The site on this Streptomyces protein, annotated as polyketide cyclase / dehydrase and lipid transport, posed a problem of mixed chemistry. Its strands placed leucines and glycines beside charged side chains, with a helix and polar loops alongside, so a binder had to cover nonpolar surface while accommodating nearby charges and backbone groups.

Target sequence: MPRWTHHRFRDVWDLDAPPALVFARLEDPAHYPRWWPQVRRVRAVDEHTGSAVIRSALPYGIHITLTGLLRDPERGVLEAAVRGDLEGWARWTVRPRAAGPQTTRAVYEQEVELRAAPLRRFALPGRPVFRLNHALMMRAGRRGLAALLEAEREAV

Starting minibinder, 69 residues: QRYDDDEDYDFFLRYRDAYRDAAARDGDRTARDFYRRELRRLADDDGDAARLARVVRKYGYNFFGSAAQ

Structure prediction before any mutation:
């Protein structure tokens, strides 16, 4: 398997909100564009599948299809298959933090293969760029979700 | 009934893995089509067919939930 087109990511989001609330926001990809700037569009295909366009560092979007695989609120797990320009899977694991039940640790894991021809053409020299794009996306997502959750708390 | 829940979860995980493997090979199968094929394949084993229906209802990830219905 091409090693330079294969990527594994793990990111940790520590959030000041209850795990049930964080899980509820993460399980709803249709609303990701409201708080996650790099998630441009999410459109239903059927009850388990949506298409999404994700902003990239290059002058075109990353087009993927997400298919739900596992939803387990008791274990805090959300998992989907990723197909299209990226192929693989993504998973959230949502747990209370040791500090208390009103705080959450959300662990994001992703393992994908770059499949789009432009992305593959730049795979070797573009590997740091793709990984930086991921890091920027995850930083922005964490900030966006934290801001959403804070705004919801203050509106009560 | 506690061990039944764990067995159902493990059964679902095997189903999830089979779907992932099939989708990786073929690339065109929807979750609904795969589910129907698996129900049909299990038709001669009433226990497994009923379990599949139950676990997919419980653990299947419907992105567009009740709001999409």
């Amino acid at each position: 398997m091409p090693r330079w087109t294969h990527h594994r990511f793990r990111d940790v989001w520590d959030l000041d909100a209850p795990p049930a609330l964080v899980f509820a926001r993460l399980e709803d990809p249709a609303h990701y564009p409201r708080w996650w700037p790099q998630v441009r569009r999410v459109r239903a295909v059927d009850e388990h599948t949506g298409s999404a366009v994700i902003r990239s560092a290059l002058p075109y979007g990353i087009h993927i299809t997400l298919t739900g695989l596992l939803r387990d609120p008791e274990r805090g797990v959300l998992e989907a298959a990723v197909r299209g320009d990226l192929e693989g899977w993504a998973r959230w694991t949502v747990r209370p933090r040791a500090a208390g039940p009103q705080t959450t640790r959300a662990v994001y894991e992703q393992e994908v293969e770059l499949r789009a021809a432009p992305l593959r053409r730049f795979a070797l020299p573009g590997r740091p760029v793709f990984r930086l794009n991921h890091a920027l996306m995850m930083r922005a997502g964490r900030r966006g979700l934290a801001a959403l959750l804070e705004a919801e708390r203050e509106a009560v | 009934q506690r061990y039944d829940d764990d067995e159902d979860y493990d059964f679902f995980l095997r189903y999830r893995d089979a779907y992932r493997d099939a989708a990786a090979r073929d690339g065109d199968r929807t979750a609904r089509d795969f589910y129907r094929r698996e129900l049909r394949r299990l038709a001669d084993d009433d226990g497994d067919a009923a379990r599949l229906a139950r676990v997919v209802r419980k653990y299947g990830y419907n992105f567009f939930g009740s709001a999409a219905q």

All structures and effects on binding were computed rather than measured, and they may be mistaken.

In the starting model, the binder's first helix lay against target Leu69 and Leu70 and formed salt bridges with target Arg75 and Glu79. A loop after the third helix brought binder Tyr61, Phe63 and Phe64 onto the adjoining surface. Each trial applied one or more swaps to the incumbent, the best design up to that point, and was compared with it.

## Trial 1: Tyr61Asp

Predicted binding was much weaker with Tyr61Asp, and the starting design remained the incumbent. The loop tyrosine had hydrogen-bonded to the backbone of target Glu27 and rested against target Gly68 through Arg71, Leu78 and Glu79. The variant could not be placed reliably on the target. Aspartate was probably too short to cover this surface, and it would have brought negative charge near the target glutamates.

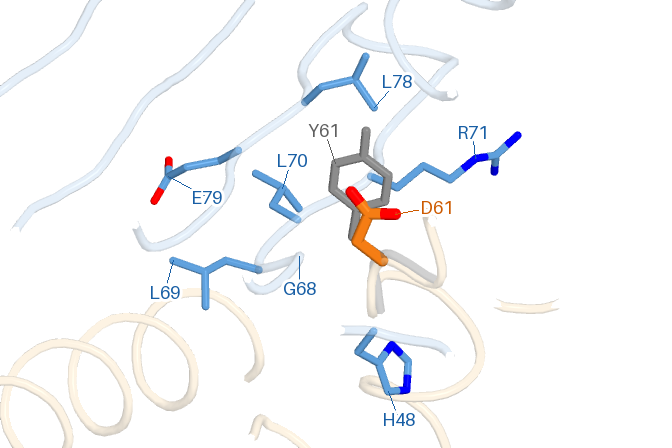
Tyr61Asp near target Gly68 through Arg71, Leu78 and Glu79, with the old side chain in gray, the new one in orange and target residues in blue. Only one of the repeated predictions is pictured each time, with dashes for its possible hydrogen bonds; some don't hold up in repeat predictions, and the text doesn't count them.

## Trial 2: Ala31Asp

The Ala31Asp swap in the second helix was computed to be unfavorable and was dropped. Alanine had touched target His48, whereas aspartate found no lasting partner, and binder Phe12 lost its contact with target Leu69. A carboxylate may have been harder to accommodate here than a methyl group, shifting how the binder sat.

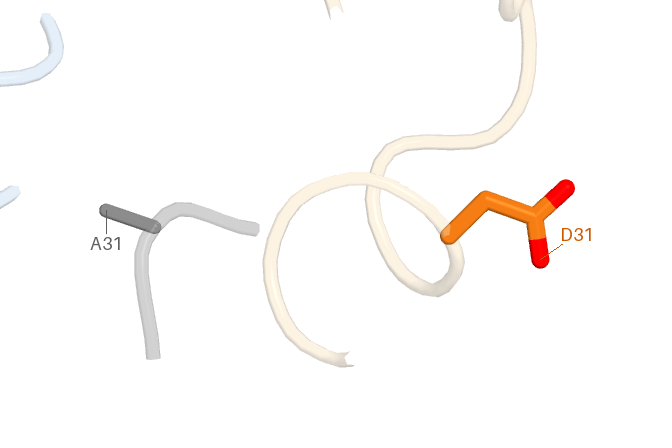
Ala31Asp, with the old binder laid onto the new pose and no target residue close enough to draw.

## Trial 3: Phe12Asn

Phe12Asn was expected to reduce affinity sharply and was not kept. From the first helix, the phenyl ring had covered target Leu69 and Leu70. With asparagine there was no dependable model of the complex, suggesting that a small polar amide could not replace a ring against these leucines.

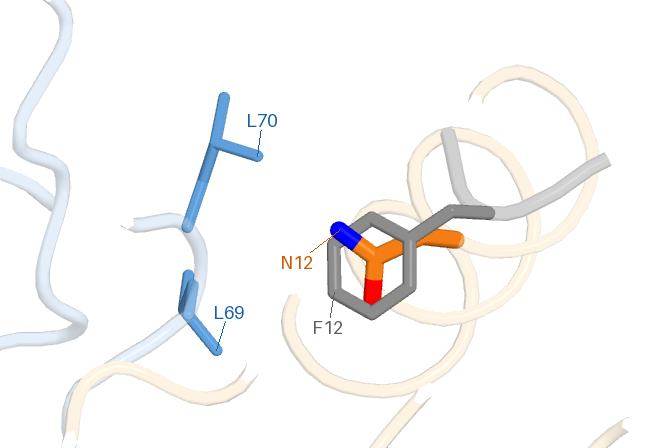
Phe12Asn beside target Leu69 and Leu70.

## Trial 4: Arg16Met

With Arg16Met, predicted binding was greatly reduced, so the incumbent stood. This first-helix arginine had lain against target Leu69 and formed a salt bridge with target Glu79, although it also sat near the like charge of target Arg91. The variant's placement was uncertain. Losing the salt bridge plausibly cost more than any relief from repulsion returned.

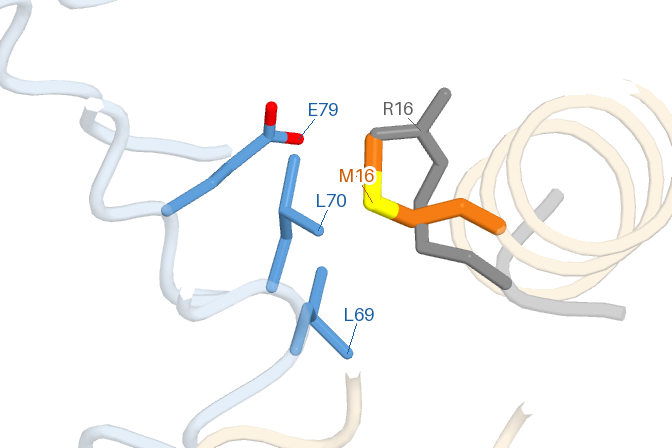
Arg16Met with target Leu69, Leu70 and Glu79.

## Trial 5: Phe12Tyr, Glu38Ala and Tyr61Trp

Together, Phe12Tyr, Glu38Ala and Tyr61Trp weakened predicted binding and were set aside. Binder Tyr12 kept the leucine contacts and added a hydrogen bond to the backbone of target Leu69, while position 38 in the second helix had no persistent contact before or after. Binder Trp61 retained the bond to target Glu27 and reached target Pro29 and Ala80, but lost target Leu69 and His48. Nearby, binder Tyr59 no longer rested on target Leu70 and Asp72. The larger indole may have displaced its neighbors, although the trial isolated none of the swaps.

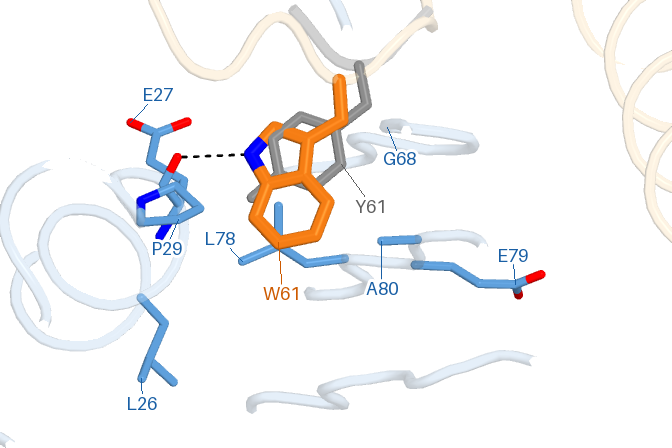
Tyr61Trp among target Glu27, Pro29, Gly68, Leu78, Glu79 and Ala80.

## Trial 6: Arg20Tyr, Tyr61Asn and Phe63Gln

The combination of Arg20Tyr, Tyr61Asn and Phe63Gln was computed to be highly unfavorable and was discarded. It removed a first-helix salt bridge to target Glu79 along with two loop rings, of which Phe63 had covered a patch including target Pro29, His48 and Leu66 through Gly68. No reliable bound arrangement emerged. Lost nonpolar coverage was a likely cause, but no single swap could be blamed.

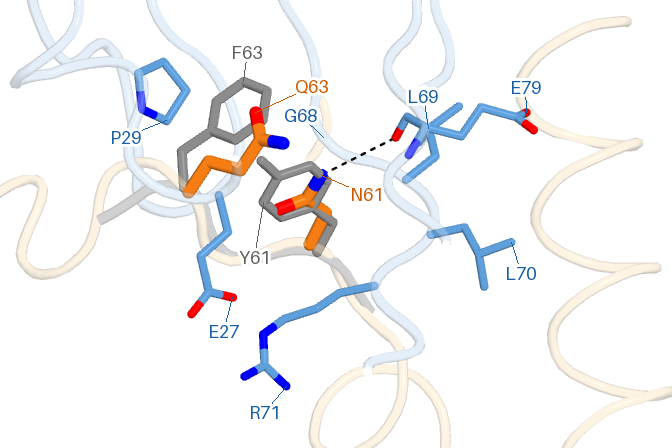
Tyr61Asn and Phe63Gln near target Glu27, Pro29, Gly68 through Arg71 and Glu79.

## Trial 7: Ala23Leu

Predicted binding was much stronger with Ala23Leu, and this variant became the incumbent. The first-helix alanine had offered only a hydrogen bond from its backbone to target Arg83. Leucine preserved that bond and extended to target Thr67, probably filling space that the methyl group had left open.

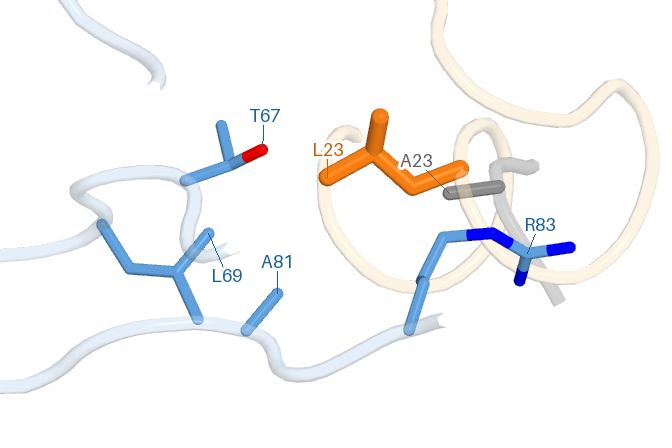
Ala23Leu with target Thr67, Leu69, Ala81 and Arg83.

## Trial 8: Arg16Gln, Tyr61Arg and Ala68Asp

Adding Arg16Gln, Tyr61Arg and Ala68Asp to the Leu23 design was expected to reduce affinity greatly, and none was retained. Glutamine removed the charge that had paired with target Glu79, and arginine replaced the ring lying against target Leu70 and Leu78. Binder Ala68, in the tail, had made no stable contact. The complex was too uncertain to interpret, though the earlier trials made positions 16 and 61 the likelier causes.

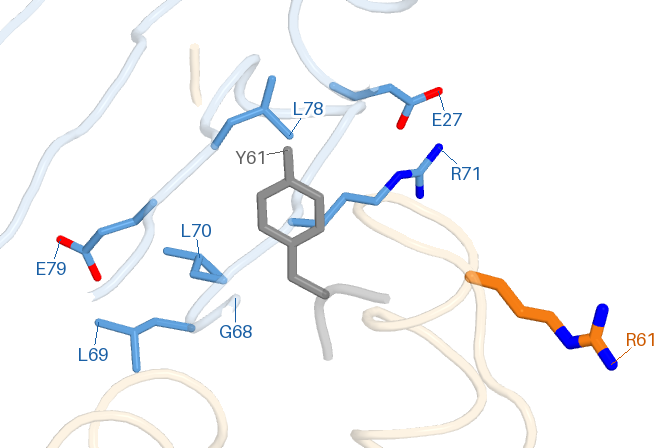
Tyr61Arg, with the variant laid onto the earlier design's pose, near target Glu27, Gly68 through Arg71, Leu78 and Glu79.

## Trial 9: Ala31Leu, Phe64Gly and Ala68Gly

Ala31Leu, Phe64Gly and Ala68Gly left predicted binding essentially unchanged, and the Leu23 design stayed in place. Binder Phe64 had spread over target Ala30, Val42, Ala44, Glu47, Thr49 and Gly50, whereas glycine only grazed target Asp28. Binder Leu31 kept target His48 and picked up target Thr67, as binder Leu23 moved from that threonine to target Arg83. Binder Arg20 gained a salt bridge with target Glu79, and the backbone of binder Gly27 bonded to target Arg83; binder position 68 remained free. These gains may have offset the missing ring, or the ring may have mattered less than its contacts implied.

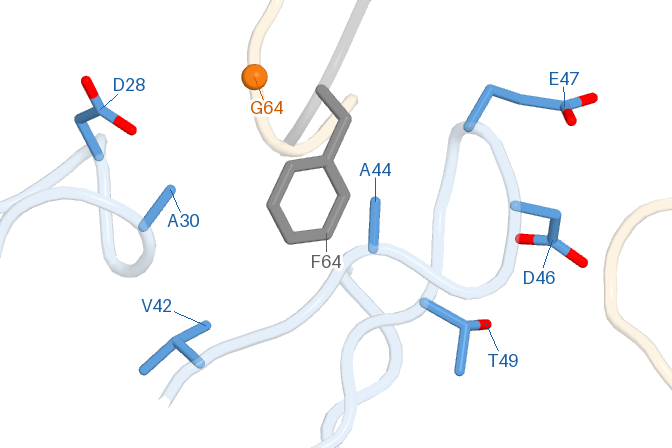
Phe64Gly near target Asp28, Ala30, Val42, Ala44, Glu47 and Thr49.

## Trial 10: Tyr19Arg

Tyr19Arg was computed to be roughly neutral and was not adopted. The first-helix tyrosine had leaned on target Thr67 and Leu69. Arginine instead hydrogen-bonded to the backbone of target Gly68, while binder Leu23 added packing against target Arg83. The exchange appeared to be about even.

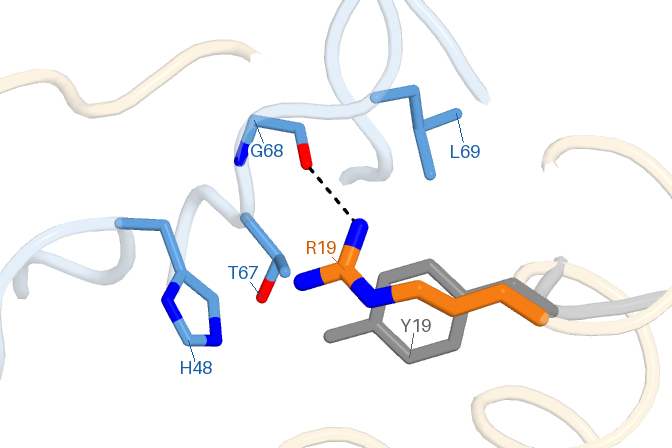
Tyr19Arg beside target His48, Thr67, Gly68 and Leu69.

## Trial 11: Tyr61Gln

Predicted binding was reduced by Tyr61Gln, so tyrosine was kept. Glutamine lay along target Gly68 through Arg71, and its backbone bonded to target His48, but it lost the hydrogen bond to target Glu27 and the contacts with target Leu78 and Glu79. Binder Phe63 shifted toward target Glu27 and Leu78 at the expense of target Leu66 and Thr67. The neighboring ring thus seemed to compensate only partly for the missing tyrosine.

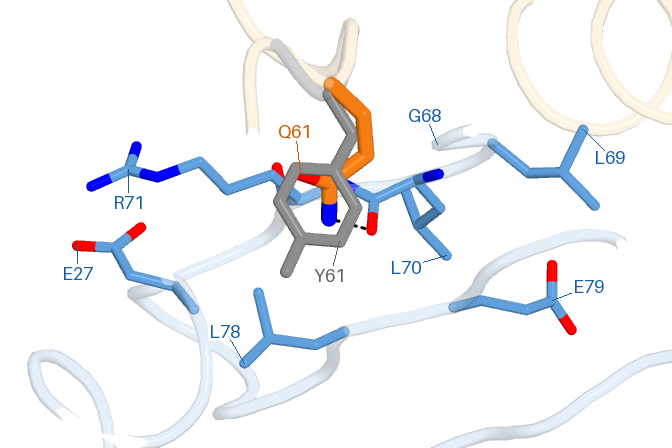
Tyr61Gln with target Glu27, Gly68 through Arg71, Leu78 and Glu79.

## Trial 12: Ala68Ile

The tail swap Ala68Ile was expected to leave affinity about the same and was not carried forward. Neither side chain engaged the target consistently, so the added nonpolar bulk apparently had nothing to cover. Binder Phe64 lost contact with target Val42 at no evident cost.

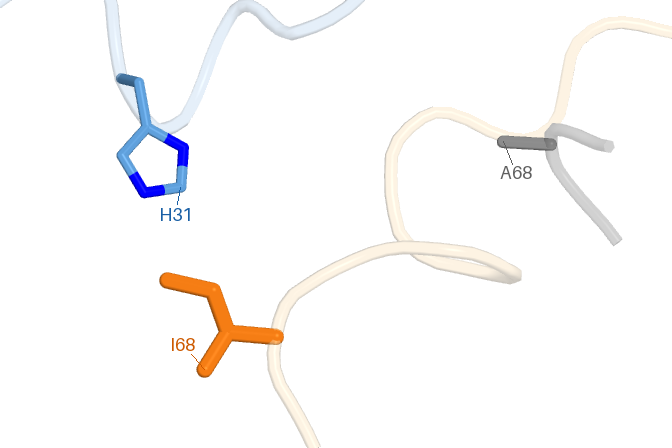
Ala68Ile near target His31, with the old binder laid onto the new pose.

## Trial 13: Leu23Met

With Leu23Met, predicted binding was effectively unchanged, and leucine stayed. Methionine touched target Thr67, Ala81 and Arg83, but the backbone hydrogen bond to that arginine was lost. Either of these larger nonpolar side chains seemed able to fill the space.

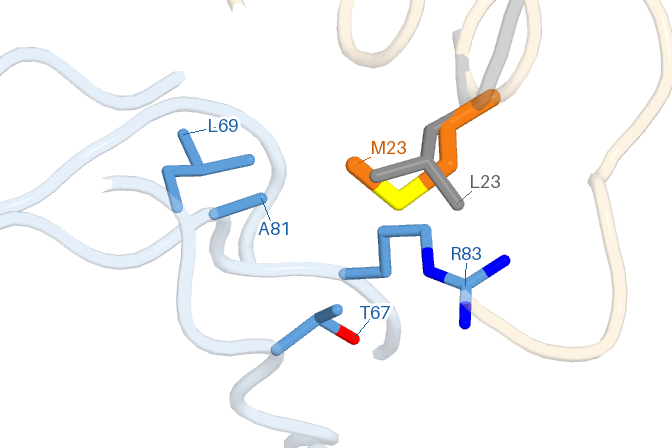
Leu23Met beside target Thr67, Leu69, Ala81 and Arg83.

## Trial 14: Tyr19Leu, Asn62Arg and Phe63Pro

Tyr19Leu, Asn62Arg and Phe63Pro were jointly expected to enhance affinity, and all three joined Leu23 in the incumbent. Binder Leu19 kept target Leu69 but gave up target Thr67. In the loop, Arg62 lay against target Glu47 and His48 without asparagine's hydrogen bond to the histidine. Binder Pro63 retained only target Pro29, His48 and Gly68, losing the backbone hydrogen bond with target Glu47. Binder Phe64 reached target Pro29, and the backbone bond to target Arg83 passed from binder Leu23 to Gly27.

The contacts alone did not explain the gain. Proline may have stiffened the loop, and arginine may have suited the nearby glutamate, but neither effect was isolated.

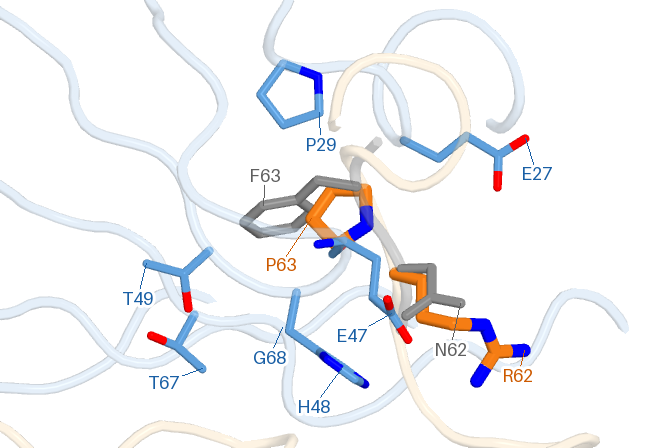
Phe63Pro and Asn62Arg near target Pro29, Glu47, His48, Thr49, Thr67 and Gly68.

## Trial 15: Asp4Thr

Asp4Thr made no appreciable difference to predicted binding and was left out. This position, in the binder's N-terminal loop, had no regular partner on the target with either residue. The bond between binder Gly27 and target Arg83 disappeared without an apparent penalty.

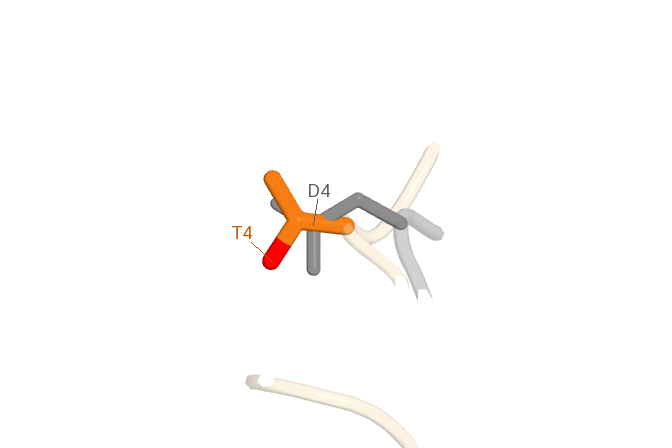
Asp4Thr, with no target residue near enough to be shown.

## Trial 16: Pro63Ile

The Pro63Ile swap was computed to be about neutral, and the incumbent kept proline. Isoleucine likewise contacted target Pro29, His48 and Gly68, and it restored the backbone hydrogen bond with target Glu47, consistent with its having the amide hydrogen that proline lacks. Binder Arg62 gained a salt bridge with that glutamate, and binder Phe64 reached target Leu66. These additions brought no net benefit, but they suggested that proline was not the only workable choice.

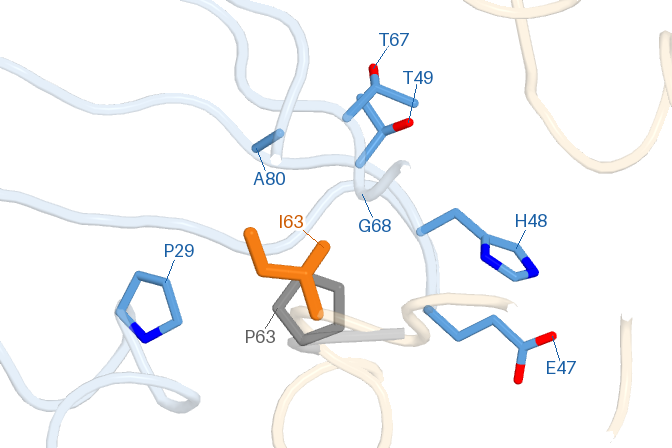
Pro63Ile among target Pro29, Glu47, His48, Thr49, Thr67, Gly68 and Ala80.

## Trial 17: Phe12Tyr

Predicted binding was about unchanged with Phe12Tyr alone, so phenylalanine was retained. Tyrosine covered target Leu69 and Leu70 and added a hydrogen bond to the backbone of the former, perhaps just repaying the cost of taking its hydroxyl out of water. The result hinted that this swap had not caused the loss in trial 5, although the surrounding design differed.

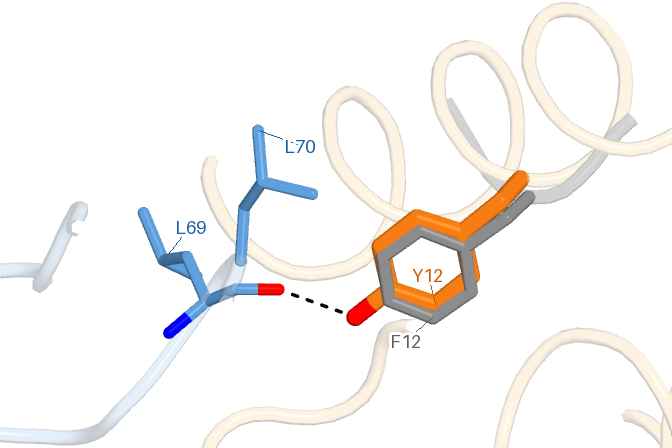
Phe12Tyr with target Leu69 and Leu70.

## The resulting design

The best design overall came from trial 14 and carried Tyr19Leu, Ala23Leu, Asn62Arg and Phe63Pro. Its predicted binding was much stronger than that of the start, and its interface was modelled with confidence.

Final sequence: QRYDDDEDYDFFLRYRDALRDALARDGDRTARDFYRRELRRLADDDGDAARLARVVRKYGYRPFGSAAQ

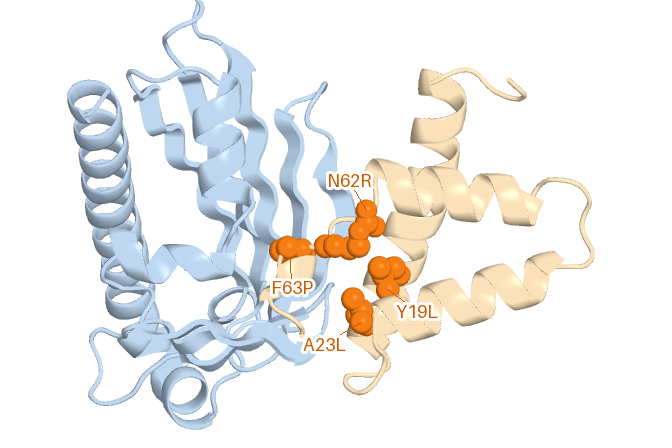
The whole final complex, with the target in pale blue, the binder in pale orange and the side chains that differ from the start as orange spheres.

## What the predictions favored

Along the binder's first helix, the predictions favored an aromatic ring at position 12 over target Leu69 and Leu70, arginine at 16 paired with target Glu79, and leucine or methionine at 23 near target Thr67 and Arg83. In the loop, they favored tyrosine at 61, which combined broad packing with a hydrogen bond to the backbone of target Glu27. Every variant that replaced it fared worse, although only aspartate and glutamine were tested alone.

Binder Leu19, Arg62 and Pro63 were favored as a set, with isoleucine an equal alternative at 63 and arginine tolerated at 19 in an earlier design. Binder Phe64 made broad contact but was not shown to be essential, and single swaps at binder positions 4 and 68 offered nothing. The predictions argued against small polar residues in place of the rings at binder positions 12 and 61, against removing the positive charge at 16, and against aspartate at 31.